# A nanobody against an archaeal RelE/ParE family toxin

The target was a type II toxin-antitoxin system RelE/ParE family toxin from Archaea.

Target sequence: MVIVEFDSIFEKKITRIKDSSLKDKLKKQIKKIVDNPKIGKPMKHERKNTREIYIRPFRLSYAFIELEDVLVFLDFYHKDKQ

Starting nanobody, numbered sequentially along the chain: QVQLVQSGGGLVQAGGSLRLSCAASVRLFDFYVMGWYRQAPGKQRELVADITDDGSTNYADSGKGRFTISRDNAKNTVYLQMNRLKPEDTAVYYCHARNQYSPSQQAWGQGTQVTVSS

This is the structural model for those sequences.
Amino acid sequence: MVIVEFDSIFEKKITRIKDSSLKDKLKKQIKKIVDNPKIGKPMKHERKNTREIYIRPFRLSYAFIELEDVLVFLDFYHKDKQ
Amino acid sequence: QVQLVQSGGGLVQAGGSLRLSCAASVRLFDFYVMGWYRQAPGKQRELVADITDDGSTNYADSGKGRFTISRDNAKNTVYLQMNRLKPEDTAVYYCHARNQYSPSQQAWGQGTQVTVSS
């Protein structure tokens, strides 16, 4: 059973989403990640256990700390603003 | 921490109506399943209605057709409209919130007495 946390940066970003279609897509991806935390693309070196998944044109960034079974949603950003 | 503040209960004659309100202090209110439960003296707390984060509703048989749950995500508030009230609806009504994506994040309201006189 995975413990799910939401970072304050993530919360602020998604509160600004006005497009209901985009928000629905985001919620579906959150559910998929909670069901299978390893589906996102792993990120190298800089942020251990960090993964990303596309919700075009945005990226959903999260961490999965496997030893503790903890999933943290970190950020939601436009791919061109990395 | 989720905090829920309820209002709108009271005494009403049979056949009357009441509207319960519950305001939540959360940032991601549209991630929460909101619900109303009730507990009569000597009975177990039972579901009355809930409403999912996308607005889908579920009603217990006891209030089906008479009760309507709704939510206003702009005001972080959930409502229960109760029509054609019966003495058997007399109970303490509790608001409940649960984060659908992190279920350990949940809370109960303080409870509101509803008394339906014959």

All structures and binding outcomes here were computed by a model, not measured.

## CDR1 and CDR3 around the target's F6

Step 1 made F31L and N99Y in the binder, and predicted affinity fell sharply relative to the starting design, the incumbent. In CDR1, F31 had rested against the target's F6, I14, K27 and I30, while N99 in CDR3 only grazed F6. The variant could not be placed reliably, so either the smaller leucine or the bulkier tyrosine might have been responsible.

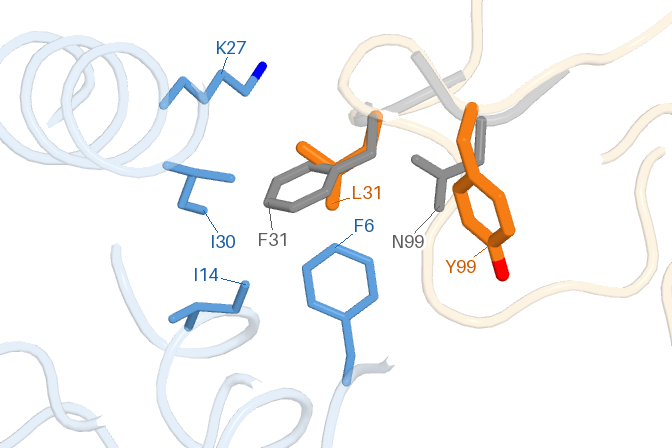
F31L and N99Y near target F6, I14, K27 and I30, overlaid on the earlier pose, with old side chains gray, new ones orange and target residues blue. In every panel, a dashed line is a polar contact in that particular model; a bond that most other predictions lack is treated as absent in the text.

Given F31L and Y101F, the step 2 variant was expected to fall short of the incumbent. Y101 in CDR3 had shared the target's K27 and I30 with F31. Both aromatic side chains over that patch changed together, and the uncertain pose left their effects unresolved.

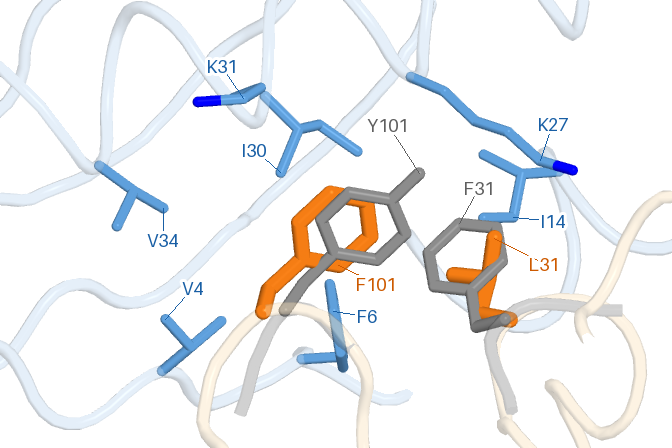
Y101F and F31L among target F6, I14, K27 and I30.

With R27T and N99L in step 3, predicted binding improved greatly, and the variant became the incumbent. T27 kept arginine's contact with the target's E11, while L99 settled against V4 and F6 on a target strand, a nonpolar surface that plausibly suited leucine better than asparagine. Elsewhere, binder L28 reached target F10, Y101 gained a hydrogen bond to the target's K27 backbone, and S102 moved its hydrogen bond from the backbone of target V4 to V2. Neither mutation could be credited alone.

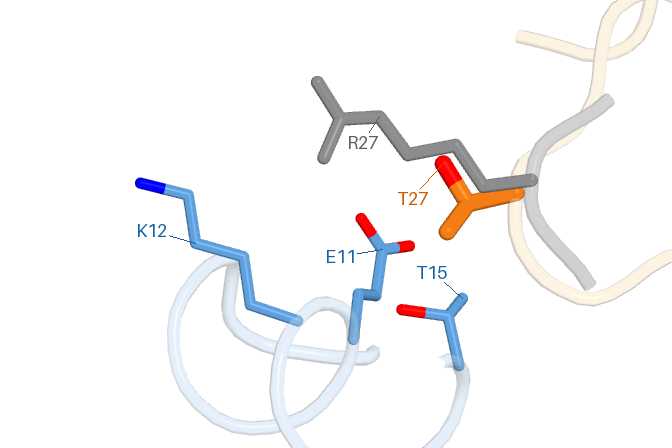
R27T beside target E11, K12 and T15.

Step 4, F31L alone in the binder's CDR1, greatly weakened modelled binding. The ring had lain against the target's F6, K27 and I30, and with leucine no dependable pose emerged. Hydrophobicity alone was apparently insufficient here, and the breadth of the ring probably mattered.

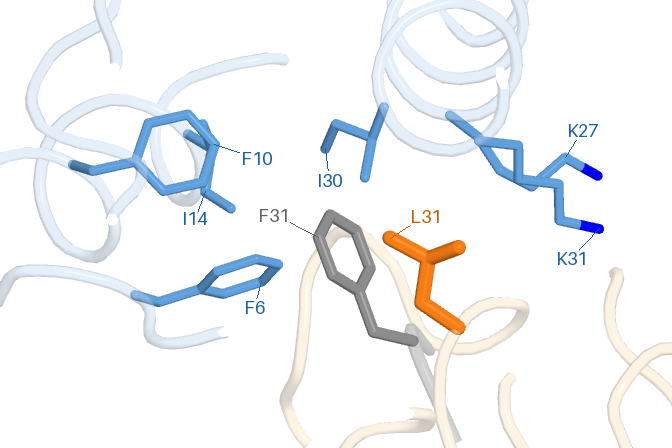
F31L facing target F6, K27 and I30.

## The target's helices and N-terminus

The prediction for step 5 was that L28K and S102L weakened binding severely. Binder L28 had nestled among the target's F6, F10, E11 and I14, and S102 had bonded to its V2 backbone. Lysine brought charge to a largely nonpolar patch, and leucine lacked a polar side chain. Either could have hurt, but the pose was too uncertain to tell.

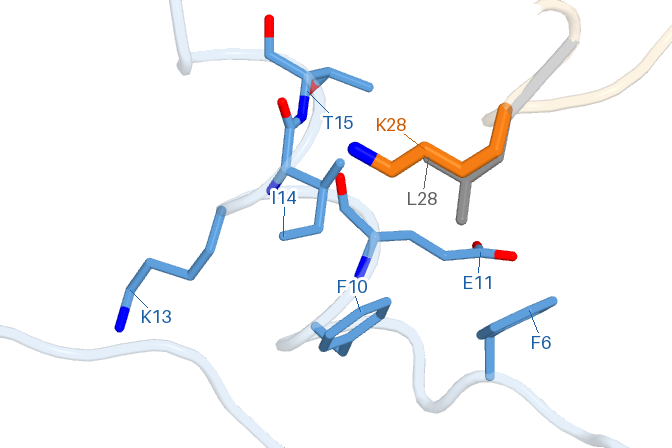
L28K near target F6, F10, E11 and I14, overlaid on the earlier pose.

Step 6 turned to T27V and F31L, which badly hurt predicted binding. Valine replaced the similarly shaped threonine beside the target's E11, and the complex had no trustworthy arrangement. F31L had done as much by itself, so little could be learned about valine.

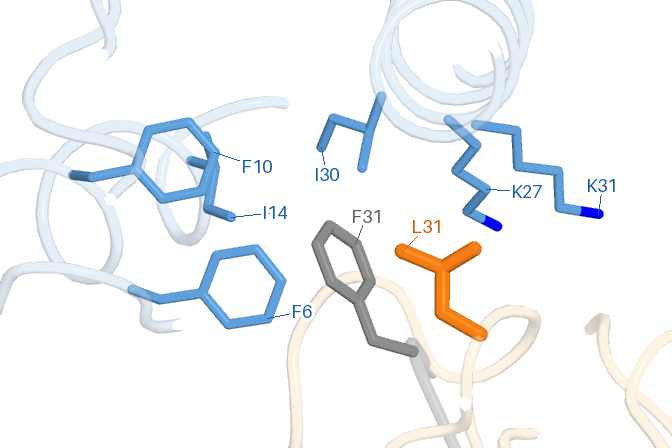
F31L amid target F6, F10, K27 and I30.

For the D53N, Y101I and S104G variant of step 7, computed affinity dropped far below the incumbent's. In CDR2, D53 had formed a salt bridge with the target's K27, which neutral asparagine merely brushed. I101 touched target I30 and V34 but lost tyrosine's K31 contact and its bond to the K27 backbone. Position 104 was marginal before and after, making the losses around K27 the likelier cause.

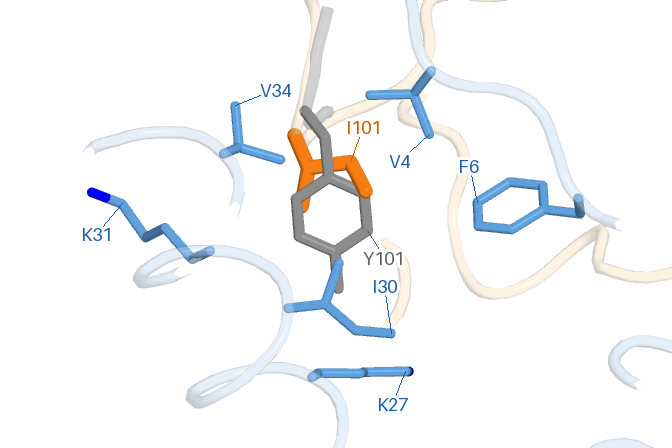
Y101I next to target K27, I30, K31 and V34.

Given T27H and L28V, step 8 was predicted to bind less well than the incumbent. H27 still met the target's E11. The shorter V28 kept target F6, E11 and I14 but no longer reached F10. Poorer filling of that patch may have contributed, though histidine's share was unknown.

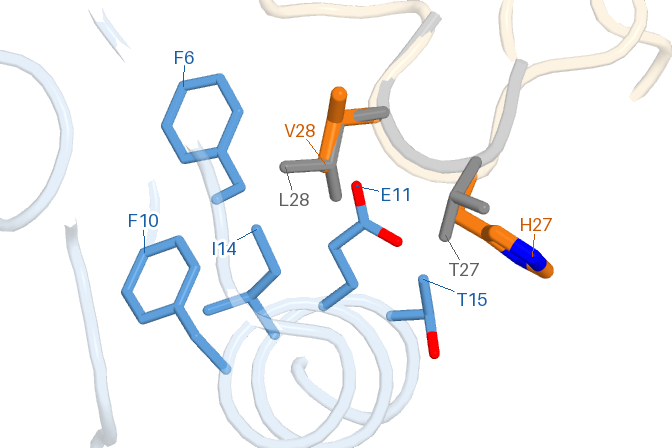
L28V and T27H by target F6, F10, E11 and I14.

## CDR3 between the target's strand and helix

With Y101F and S102F in step 9, modelled binding weakened greatly. Y101 had lain along the target's I30 and K31 while bonding to the K27 backbone, and S102 had bonded to target V2. Both hydroxyls disappeared and position 102 grew much bulkier, but without a credible pose the cause stayed open.

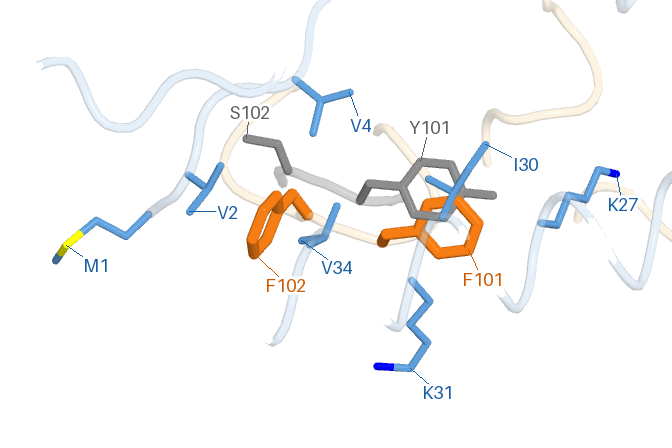
Y101F and S102F near target V2, V4, K27 and I30.

Step 10, Y101F alone in the binder's CDR3, strengthened predicted binding and was carried forward. The hydrogen bond to the target's K27 backbone vanished, but the ring now contacted F6 and K27 as well as I30 and K31. A purely nonpolar ring seemed to fit better among these hydrophobic groups and lysine stems. That cast suspicion on S102F in step 9 and F31L in step 2.

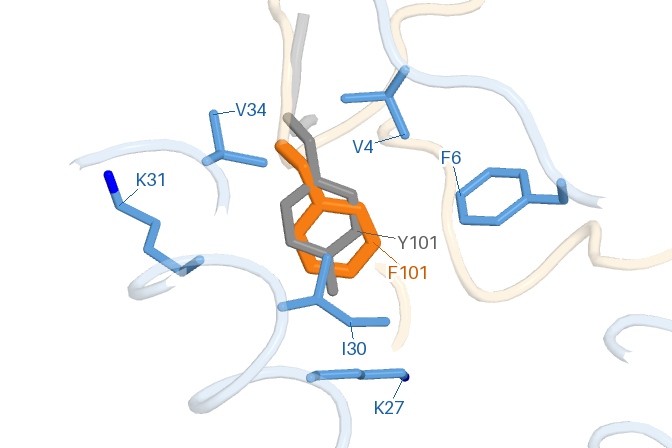
Y101F among target F6, K27, I30 and K31.

In step 11, L28I, Q100M and S102Q were predicted to strengthen binding, and all entered the incumbent. I28 kept the target's E11 and I14 while giving up F6 and F10, and binder T27 gained a hydrogen bond to E11. M100 lay against target K27, which glutamine had only skimmed. Q102 preserved the V2 backbone bond and V4 contact and also reached target M1. Any of these changes might have supplied the gain.

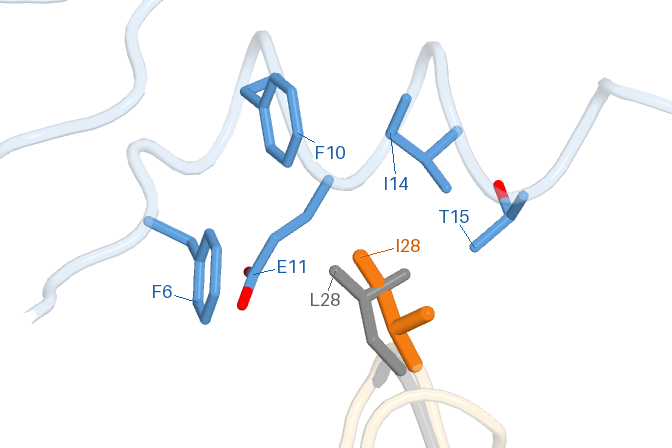
L28I beside target F6, F10, E11 and I14.

Step 12 restored three starting residues through T27R, L99N and Q102S, at a heavy cost to predicted binding. R27 made a salt bridge with the target's E11, but N99 lost V4 and scarcely met F6, and S102 lost M1 and the V2 bond. Binder F31, M100 and S104 also lost contact with target F10, K27 and M1, respectively. The new ion pair evidently did not make up for the looser fit.

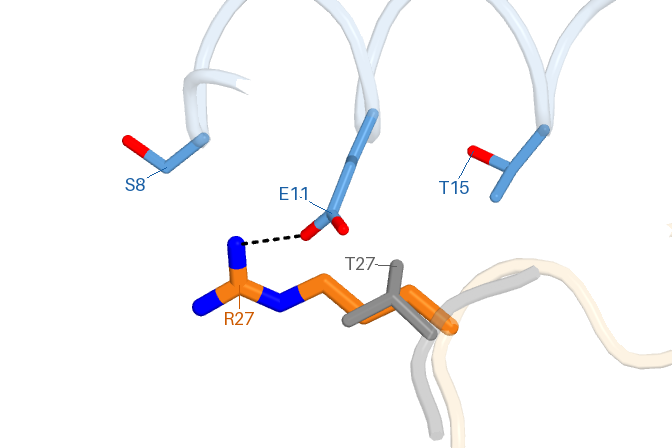
T27R near target S8, E11 and T15.

For the F31V, F101R and Q102F variant of step 13, predicted affinity fell steeply, and no reliable complex formed in the model. Both binder rings covering the target's F6, K27 and I30 were gone, and arginine put positive charge near target K27 and K31. Position 102 also lost its polar side chain. Each was a plausible liability.

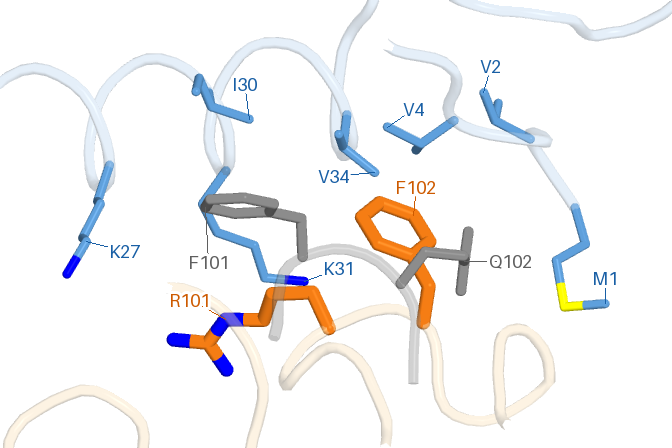
Q102F and F101R near target V2, V4, K27 and K31, overlaid on the earlier pose.

Given Q105R alone, step 14 was expected to fall far short of the incumbent. Binder Q105 had lain against the target's I3 and V4 and hydrogen-bonded to the V4 backbone. The variant's placement was uncertain, but a longer, charged side chain may have been unable to keep that fit along the strand.

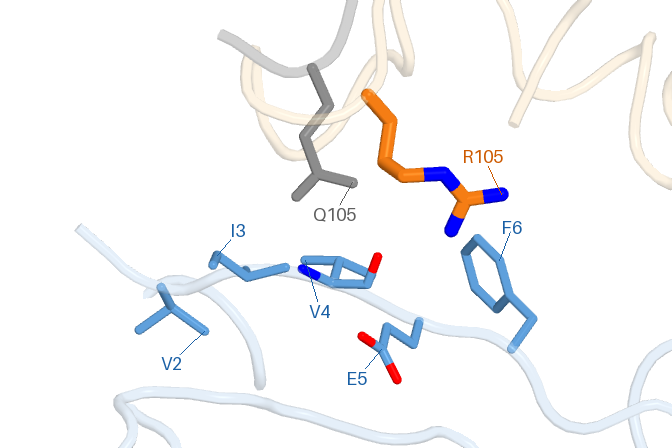
Q105R along target I3, V4 and E5, overlaid on the earlier pose.

## Around the target's E11, K23 and K27

With D30N, F31M and F101Y in step 15, computed binding weakened sharply, and the pose became unreliable. Binder D30 had formed salt bridges with the target's K23 and K27, which asparagine could not reproduce. Methionine removed the ring at 31, and tyrosine undid step 10. Their separate costs could not be read.

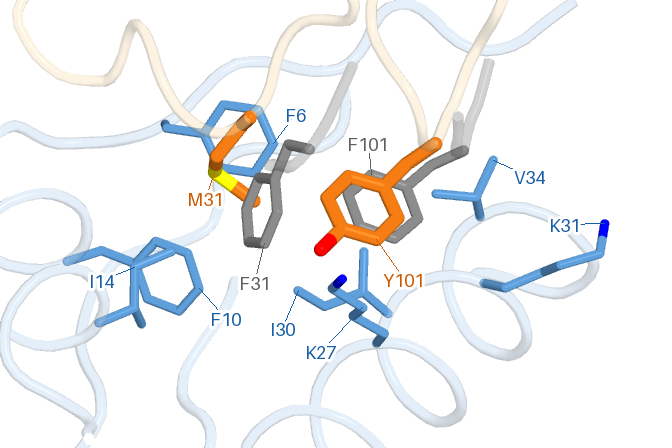
F101Y and F31M among target F6, I14, K27 and I30.

Step 16, T27R and D30I in the binder's CDR1, greatly weakened predicted binding. R27 again paired with the target's E11. Isoleucine at 30 only leaned on target K23, losing the salt bridges and the backbone hydrogen bond with K27. Leaving those lysines without aspartate's charge was a likely cost, although arginine could not be cleared.

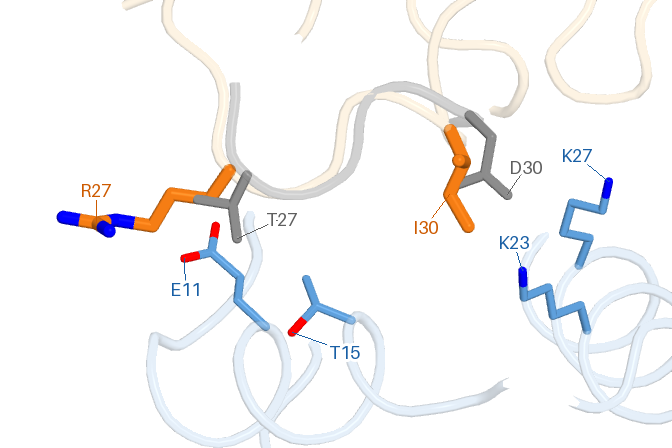
T27R and D30I near target E11, K23 and K27.

The model's forecast for step 17 was that I28G weakened binding severely. Glycine made a backbone hydrogen bond to the target's E11 but lost isoleucine's side-chain contact with E11 and I14. Binder T27 also lost its bond to E11, and D30 its salt bridge and backbone bond with target K27. The isoleucine therefore seemed to help position its CDR1 neighbours.

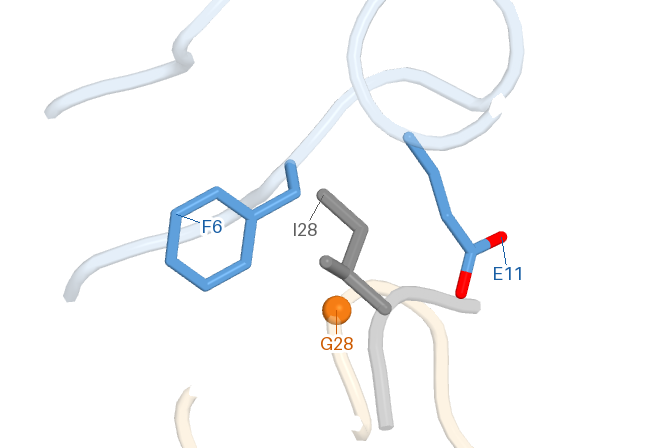
I28G beside target F6 and E11, with the old binder overlaid on the new pose.

Step 18 brought M100W and S104Y, which hurt predicted binding. W100 touched the target's K31 as well as K27, and Y104 stayed against target M1. However, binder D30 lost its salt bridge to K27, and F101 lost contact with the same lysine. The added bulk may have disturbed that arrangement, though neither mutation was tested alone.

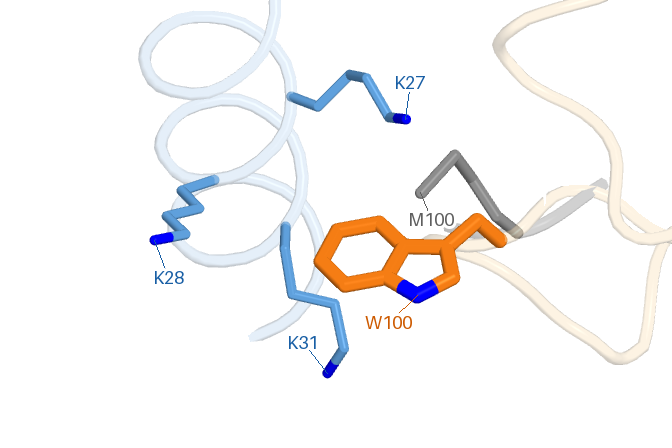
M100W against target K27, K28 and K31.

## What the target wants from a binder

The best design was that of step 11, carrying R27T, L28I, N99L, Q100M, Y101F and S102Q. It had a confidently modelled interface and was predicted to bind far better than the start.

Final sequence: QVQLVQSGGGLVQAGGSLRLSCAASVTIFDFYVMGWYRQAPGKQRELVADITDDGSTNYADSGKGRFTISRDNAKNTVYLQMNRLKPEDTAVYYCHARLMFQPSQQAWGQGTQVTVSS

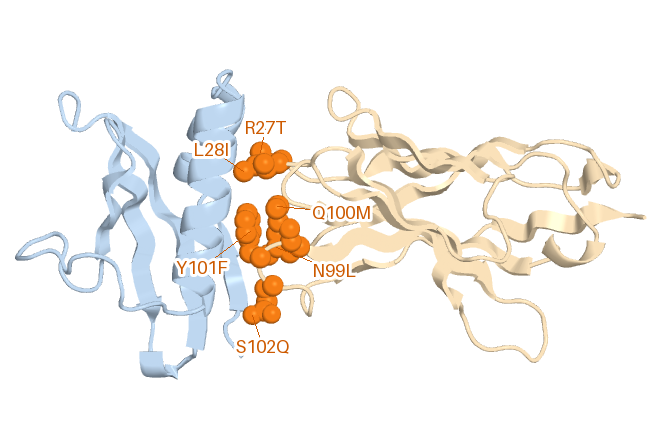
The final complex, with the target pale blue, the binder pale orange and side chains that differ from the start as orange spheres.

The predictions favored phenylalanine at binder positions 31 and 101, covering the target's F6, I30 and the stem of K27, with a branched hydrophobic residue at 28 against target I14. Single mutations supported these choices. Evidence from combined mutations favored aspartates at binder 30 and 53 for the target's lysines, threonine at 27 beside target E11, leucine at 99 over target V4 and F6, and methionine at 100 along target K27. Glutamines at binder 102 and 105 supplied hydrogen bonds to the target's N-terminal backbone.

The clearest things to avoid in the binder were leucine at 31, glycine at 28 and arginine at 105. Variants that removed either aspartate, put a large hydrophobic residue at 102 or added rings at 100 and 104 also fared worse in the predictions, though always with other mutations present.